Engineer: The target is an XRE family transcriptional regulator from Bacillota, or possibly one domain of it.

Target sequence: MKGTLETIRIAKGYSQSEMARKLEIPTSTYYVYETGKRKVPMDIAEKVSKILGEDINDIFLPATFTVSKTKTNHTA

Starting antibody Fv: VH: DVQLQESGPSLVKPSQTLSLTCSVTGDSITNSGWSWIRKFPGNRLEYMGYVRTDGSINYNPSLKSRISITRDTSKNQYYLDLNSVTTEDTATYYCANQSRGYWGQGTLVTVSA VL: DIVLTQSPATLSVTPGNSVSLSCRASQSVDLVLHWYQQKSHESPRLLIKYAAMRMSGIPSRFSGSGSGTDFTLSINSVETEDFGMYFCQQVYKGKQTFGGGTKLEIK

The two are predicted to dock like this:
Amino acid sequence: MKGTLETIRIAKGYSQSEMARKLEIPTSTYYVYETGKRKVPMDIAEKVSKILGEDINDIFLPATFTVSKTKTNHTA
Amino acid sequence: DVQLQESGPSLVKPSQTLSLTCSVTGDSITNSGWSWIRKFPGNRLEYMGYVRTDGSINYNPSLKSRISITRDTSKNQYYLDLNSVTTEDTATYYCANQSRGYWGQGTLVTVSA
Amino acid sequence: DIVLTQSPATLSVTPGNSVSLSCRASQSVDLVLHWYQQKSHESPRLLIKYAAMRMSGIPSRFSGSGSGTDFTLSINSVETEDFGMYFCQQVYKGKQTFGGGTKLEIK
Repeated sequence: MKGTLETIRIAKGYSQSEMARKLEIPTSTYYVYETGKRKVPMDIAEKVSKILGEDINDIFLPATFTVSKTKTNHTA
Repeated sequence: DVQLQESGPSLVKPSQTLSLTCSVTGDSITNSGWSWIRKFPGNRLEYMGYVRTDGSINYNPSLKSRISITRDTSKNQYYLDLNSVTTEDTATYYCANQSRGYWGQGTLVTVSA
Repeated sequence: DIVLTQSPATLSVTPGNSVSLSCRASQSVDLVLHWYQQKSHESPRLLIKYAAMRMSGIPSRFSGSGSGTDFTLSINSVETEDFGMYFCQQVYKGKQTFGGGTKLEIK
């Protein structure tokens, strides 16, 4: 069963390589995010929501995706 | 909440260009994708095209030779141009944010000599 | 050119009874199938997206199921406000088509 992110990407007509390019990451990195093999950083999740025009919770509600807090407000 | 309003002529002559405007309030059009959909007499709905958040377009292939969708982010509006219309293009035209379920009220456009 | 076939074309029901509306795709659309209600002189109202994801504000008596080619919209205990047209829509790989609709009417 495809994950929610893959389903929405396909519905919007984006290829994985188009998503990766817009996110400025390698396509292989996008692939592991989309398949849930790697946790999605919060900054990437926010960009995905903007690119797809969907609520971040509609995209990432399933437990296969989590957001890392350590990348958003870290200062020494 | 988000509201959409179609505007434009209600009567267009054959061979002319049908031009419609969708005015959006309650959100920036850069935050979502936006569609044009029409309903023919007899209750048949047809997707026409969709503008993505980055401004790129997806068109219904059956219309691709004569359709253009554009947007103006400063006015928070997006537009439909349908060239070379015939009476078969008579329909109610809707603008919509399909993923959120927001639709305009629809505007009936009649193509008649 | 994915064709969506909705059946039945017309469904007569007494309020309080439950119904199921069918949408069949000519080829797989995965889960990318949405359901709309449209009453006379109104805009379409999105009920269910991605086969089973009920929209906020839609009563729980509406539910969706299915994947691939066979999809069902279920309405438990139909209310008088539910009468009208119901359309399915597929958006698989960016190509969008609508079904021909099912008219739900009082019997």

Where is the site?

Analyst: It spans helices and loops, mainly Met1 to Lys22 and Lys50 to Asp58. Target residues have no prefix; H: and L: mark the antibody's heavy and light chains, each numbered sequentially. All structures and outcomes here are computed predictions, with no binding measured.

Engineer: The first trial puts glutamate in place of H:Asp54 in CDR-H2 and methionine in place of L:Tyr92 in CDR-L3. What happens?

Analyst: The starting design has no reliable placement, so neither has known contacts. The pair is predicted to be tolerated, but placement stays uncertain and the start remains the running best.

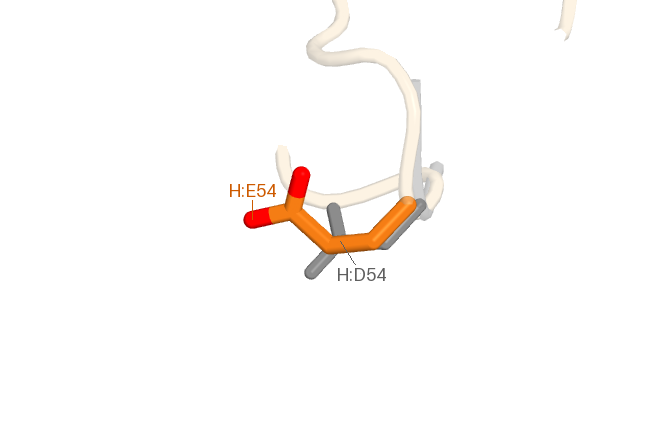
Glutamate in place of H:Asp54, with no target residue near enough to draw; close-ups show old side chains gray, new ones orange and target residues blue. Throughout, dashed lines are the polar contacts of just the one model drawn; a bond that most other predictions lack is treated as absent in the text.

Engineer: What about phenylalanine in place of H:Tyr50 in CDR-H2 and tyrosine in place of H:Ser99 in CDR-H3?

Analyst: Their original partners are likewise unknown. These substitutions are predicted to be neutral and are not kept; the antibody still finds no settled position.

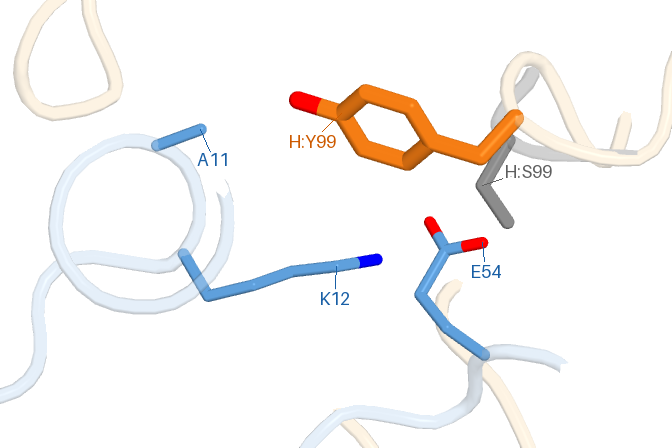
Tyrosine in place of H:Ser99, with Ala11, Lys12 and Glu54.

Engineer: And alanine in place of H:Ser99, isoleucine in place of L:Tyr50 in CDR-L2, and leucine in place of L:Tyr92?

Analyst: None has established contacts. Together they are predicted to impair binding. All remove hydroxyls, but without a trustworthy complex the cause is unclear.

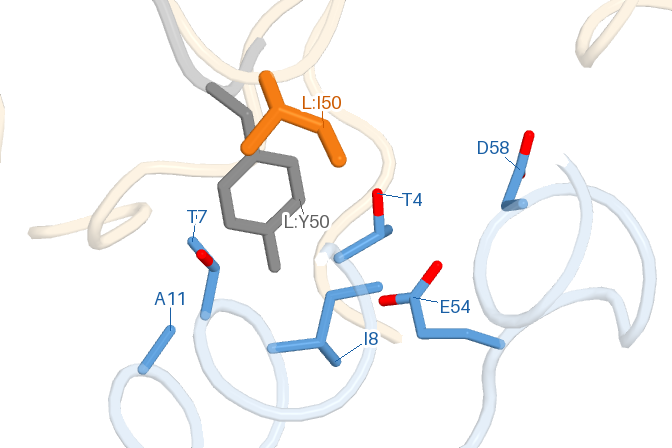
Isoleucine in place of L:Tyr50, with Thr7, Ile8, Ala11 and Glu54.

Engineer: How does leucine in place of H:Asn58 in CDR-H2 fare?

Analyst: The asparagine has no assignable partner. Leucine is predicted to be advantageous, and this becomes the running best. The antibody now has a defined position, with leucine grazing Lys12. It may suit the lysine's hydrocarbon stem, though so light a touch explains little.

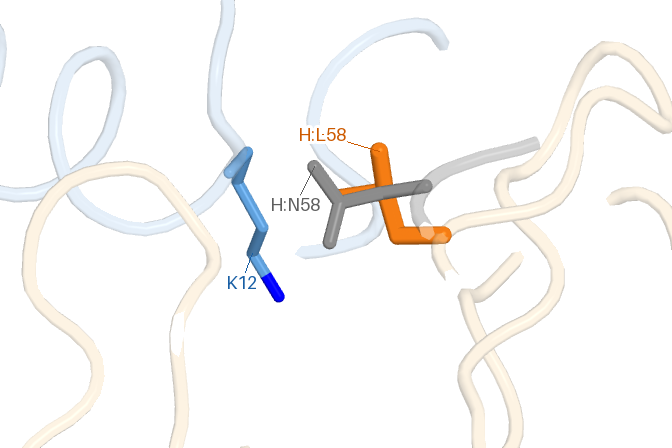
Leucine in place of H:Asn58, with Lys12.

Engineer: Next, glutamate in place of L:Arg54 in CDR-L2?

Analyst: The arginine has no persistent target contact. The charge reversal is predicted to be tolerated, without displacing the running best. Glutamate finds no lasting partner either, which probably explains the indifference, although H:Thr53 loses a hydrogen bond to the Lys50 backbone.

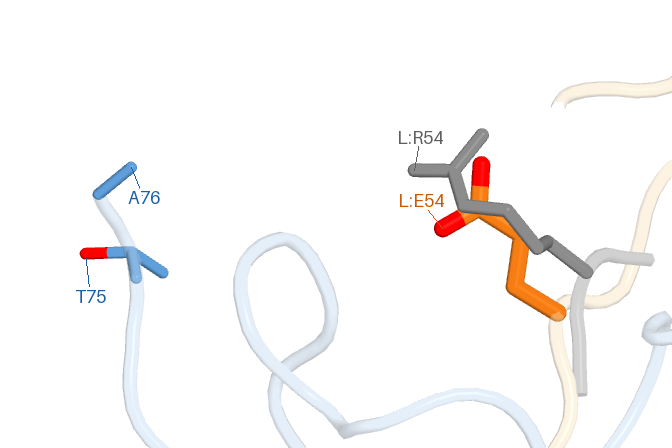
Glutamate in place of L:Arg54, with Thr75 and Ala76.

Engineer: Take arginine in place of L:Asp30 in CDR-L1, with lysine in place of L:Arg54.

Analyst: The aspartate lies against Lys2 in a salt bridge; L:Arg54 is unengaged. The pair is predicted to improve binding, and both carry forward. L:Arg30 bridges to Glu6 instead, H:Tyr50 gains packing against Lys12, and L:Lys54 stays free. Reaching Glu6 plausibly helps, but neither substitution is isolated.

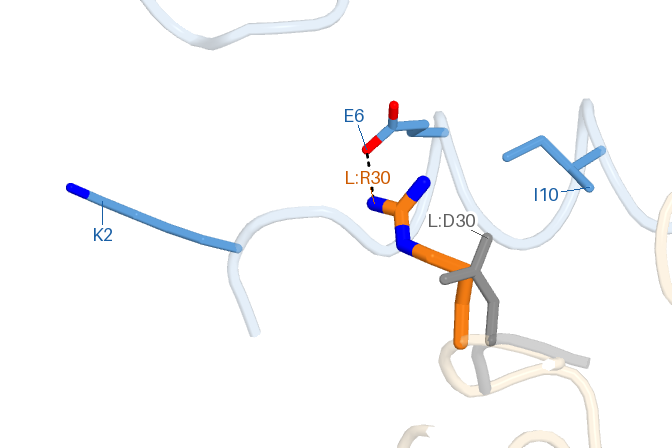
Arginine in place of L:Asp30, with Lys2, Glu6 and Ile10.

Engineer: What of asparagine in place of H:Ser32 in CDR-H1, isoleucine in place of H:Ser56 in CDR-H2, and histidine in place of L:Gln96 in CDR-L3?

Analyst: H:Ser32 brushes Gly53; the others hold no steady contact. The combination is predicted to be advantageous and becomes the running best. Asparagine still brushes Gly53, histidine skims Ala11, and isoleucine remains unengaged.

Elsewhere, H:Arg52 gains a salt bridge with Glu18, while nearing the like-charged Lys22, and H:Thr53 hydrogen-bonds to Tyr14. Hydrogen bonds vanish from H:Tyr50 to Lys12, H:Arg52 to the Lys12 backbone, and between the L:Lys93 and Ile10 backbones. The benefit may come indirectly from this rearrangement.

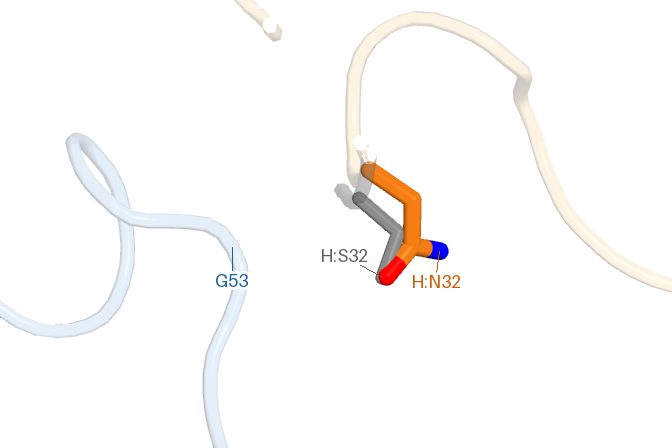
Asparagine in place of H:Ser32, with Gly53.

Engineer: And asparagine in place of L:Tyr92?

Analyst: The tyrosine rests against Ile10. This substitution is predicted to be damaging. Asparagine loses that contact, and L:Tyr50 leaves Ala11. In this setting, a small polar side chain probably covers the hydrophobic patch less well.

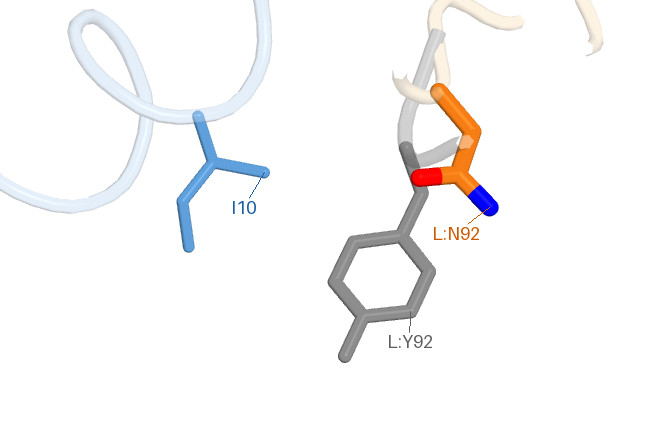
Asparagine in place of L:Tyr92, with Ile10.

Engineer: What about leucine in place of H:Arg52 and phenylalanine in place of framework residue L:Lys49?

Analyst: Besides bridging to Glu18 near Lys22, the arginine lies against Tyr14 and hydrogen-bonds to the Gly13 backbone. The lysine bridges to Glu54 and Asp58. The pair is predicted to impair binding severely, and reliable placement is lost. Hydrophobic side chains cannot replace those salt bridges, a likely cause, though the blame cannot be divided.

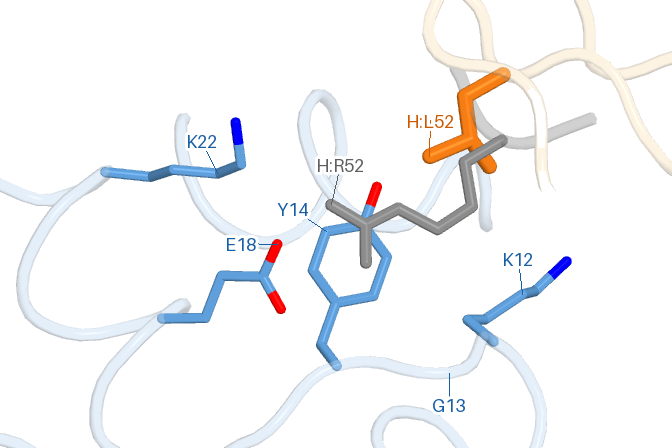
Leucine in place of H:Arg52, laid onto the earlier pose, with Gly13, Tyr14, Glu18 and Lys22.

Engineer: Then tryptophan in place of H:Tyr50?

Analyst: The tyrosine sits against Lys12. Tryptophan is predicted to be damaging. It keeps that packing and H:Arg52 gains a hydrogen bond to Tyr14, but H:Thr53 loses its own, and H:Ser99 loses hydrogen bonds to Lys12 and Glu54. The larger ring may displace its neighbors.

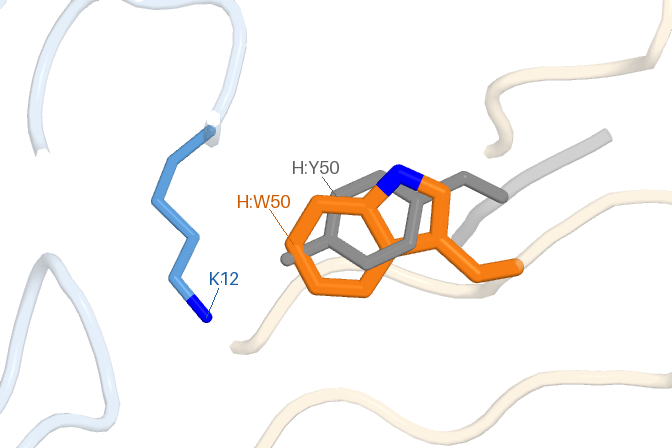
Tryptophan in place of H:Tyr50, with Lys12.

Engineer: How about arginine in place of H:Ser99?

Analyst: The serine hydrogen-bonds to Lys12 and Glu54. Arginine is predicted to impair binding. It lies along Gly53 to Asp55, bonds to the Glu54 backbone and bridges to Asp55. H:Arg100 also bridges to Asp55 but releases the Gly53 backbone. Apparently these gains cannot replace a compact hydroxyl linking both stretches of the site.

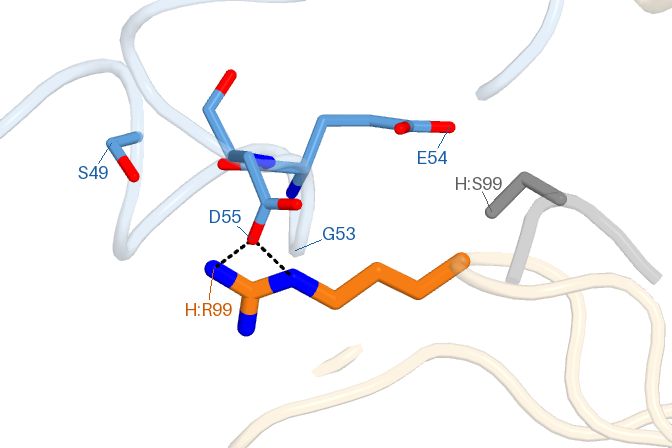
Arginine in place of H:Ser99, with Gly53, Glu54 and Asp55.

Engineer: Consider serine in place of H:Asn32, lysine in place of both H:Arg52 and H:Arg100, and alanine in place of L:Val32 in CDR-L1.

Analyst: H:Asn32 grazes Gly53, H:Arg52 engages Gly13, Tyr14 and Glu18, H:Arg100 holds the Gly53 backbone and Glu54, and L:Val32 nestles against Thr7 and Ala11. The set is predicted to be damaging. H:Lys52 keeps Gly13 and Tyr14 but misses Glu18. H:Ser32 and H:Lys100 disengage, alanine only skims Thr7, and L:Tyr50 leaves Ala11. Lysine may lack arginine's reach and hydrogen-bonding range, though other losses could contribute.

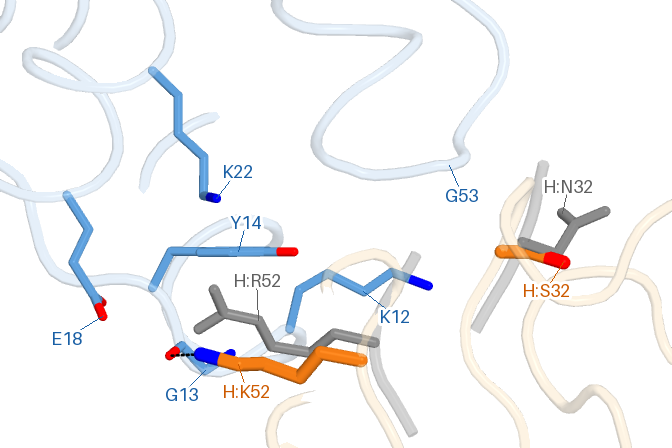
Lysine in place of H:Arg52 and serine in place of H:Asn32, with Gly13, Tyr14, Glu18 and Gly53.

Engineer: And threonine in place of H:Tyr50, lysine in place of H:Arg52, and serine in place of L:Met53 in CDR-L2?

Analyst: The tyrosine covers Lys12, the arginine spans Gly13, Tyr14 and Glu18, and the methionine leans on Asp58. This trial is predicted to be strongly damaging. Threonine disengages, serine scarcely reaches Asp58, and lysine adds a bond to the Lys12 backbone but again misses Glu18. H:Thr53 and H:Ser99 lose their hydrogen bonds. These losses seemingly outweigh new contacts from L:Arg30 to Thr7 and L:Tyr50 to Glu54.

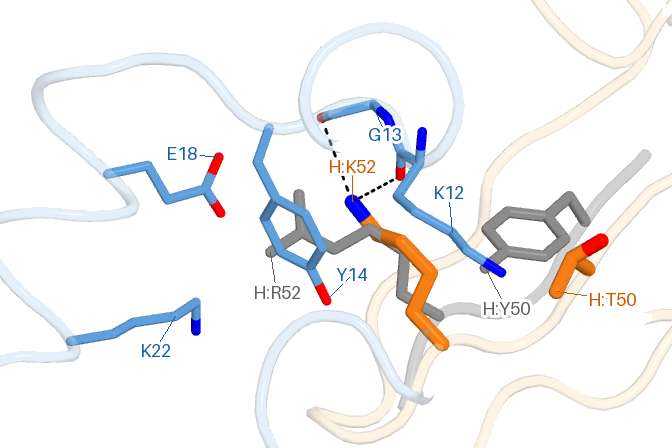
Lysine in place of H:Arg52 and threonine in place of H:Tyr50, with Lys12, Gly13, Tyr14 and Glu18.

Engineer: What about serine in place of H:Asn31 in CDR-H1 and histidine in place of H:Tyr50?

Analyst: The asparagine just touches Gly53, and the tyrosine covers Lys12. Together the substitutions are predicted to impair binding. Serine keeps the light touch, while histidine trades packing for a hydrogen bond to the Lys12 backbone, possibly a poor exchange.

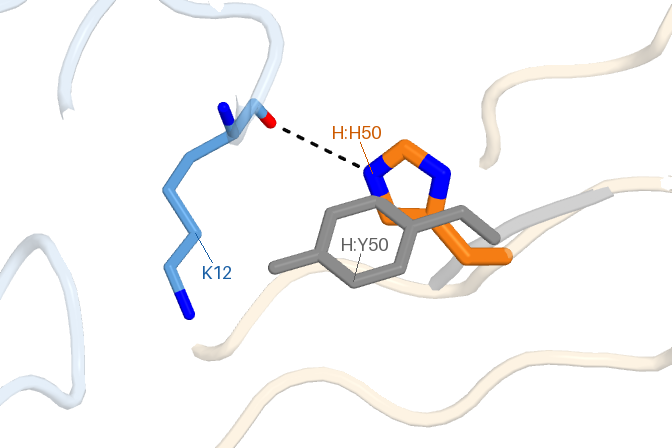
Histidine in place of H:Tyr50, with Lys12.

Engineer: Now isoleucine in place of L:Leu31, glutamate in place of L:Val32, and arginine in place of L:Tyr92?

Analyst: The leucine grazes Lys2 and Thr7, the valine meets Thr7 and Ala11, and the tyrosine covers Ile10. The trio is predicted to impair binding greatly. Isoleucine and glutamate press against Thr7, but glutamate misses Ala11 and arginine merely brushes Ile10. Charges may be unwelcome on this largely nonpolar patch.

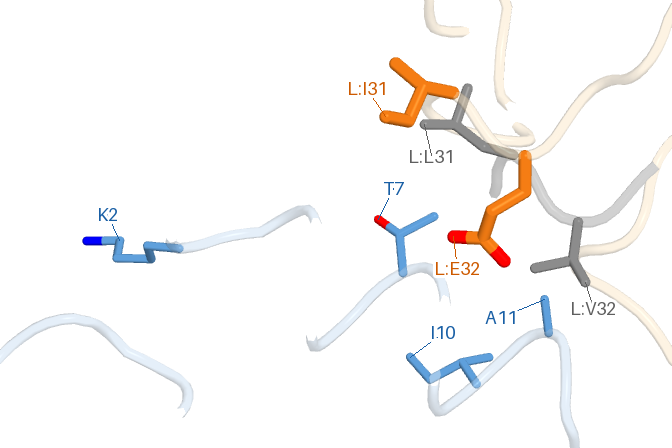
Glutamate in place of L:Val32 and isoleucine in place of L:Leu31, with Lys2, Thr7, Ile10 and Ala11.

Engineer: And glutamate in place of H:Gln98 in CDR-H3, alanine in place of L:Val32, valine in place of L:Ala52 in CDR-L2, and asparagine in place of L:Tyr92?

Analyst: H:Gln98 and L:Ala52 have no lasting partners; L:Val32 meets Thr7 and Ala11, and L:Tyr92 covers Ile10. The combination is predicted to improve binding and is kept. Glutamate stays unengaged, while alanine, valine and asparagine lightly touch Thr7, Met1 and Ile10, respectively. L:Tyr50 leaves Ala11, and H:Arg100 gains a salt bridge with Asp55. That bridge may help, but the contacts don't fully explain the result. L:Asn92 alone is predicted to be damaging, so context evidently matters.

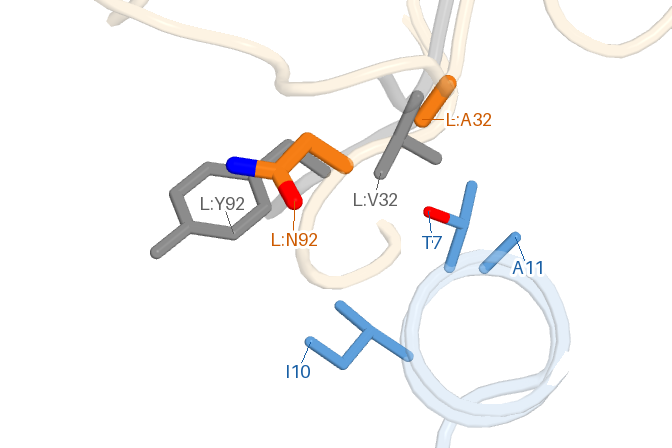
Alanine in place of L:Val32 and asparagine in place of L:Tyr92, with Thr7, Ile10 and Ala11.

Engineer: Which design is best overall?

Analyst: That one, predicted to bind far better than the start, with a confidently modelled interface. It carries H:Asn32, H:Ile56, H:Leu58, H:Glu98, L:Arg30, L:Ala32, L:Val52, L:Lys54, L:Asn92 and L:His96.

Final sequence: VH: DVQLQESGPSLVKPSQTLSLTCSVTGDSITNNGWSWIRKFPGNRLEYMGYVRTDGIILYNPSLKSRISITRDTSKNQYYLDLNSVTTEDTATYYCANESRGYWGQGTLVTVSA VL: DIVLTQSPATLSVTPGNSVSLSCRASQSVRLALHWYQQKSHESPRLLIKYAVMKMSGIPSRFSGSGSGTDFTLSINSVETEDFGMYFCQQVNKGKHTFGGGTKLEIK

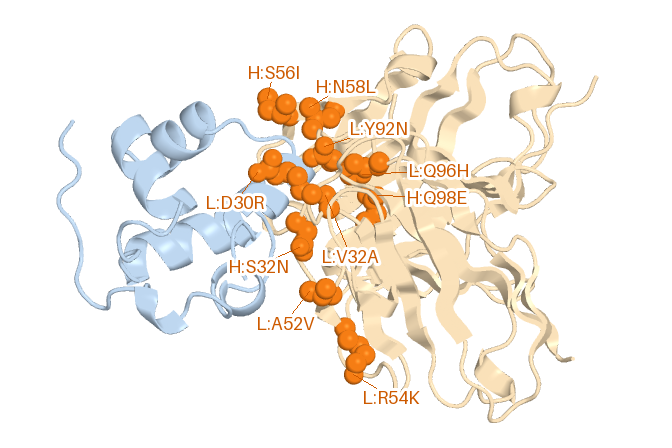
The final complex, target pale blue and binder pale orange, with side chains that differ from the start as orange spheres.

Engineer: What does this target want from a binder?

Analyst: The predictions favor positive side chains facing its acids: L:Arg30 at Glu6, H:Arg52 at Glu18, L:Lys49 at Glu54 and Asp58, and H:Arg100 at Asp55. The acidic H:Asp54 complements Lys22. They also favor tyrosine at H:50 against Lys12 and a small hydroxyl at H:99 linking Lys12 and Glu54. L:Tyr50 covers Thr7 and Ile8 and hydrogen-bonds to Glu54, while nonpolar L:Leu31, L:Val91 and L:Met53 meet Met1, Ala11 and Asp58, respectively.

They disfavor tryptophan at H:50 and arginine at H:99. On evidence from combined substitutions only, they also argue against shrinking H:Tyr50, replacing H:Arg52 or L:Lys49, and putting charges at L:32 and L:92, beside Thr7, Ile10 and Ala11.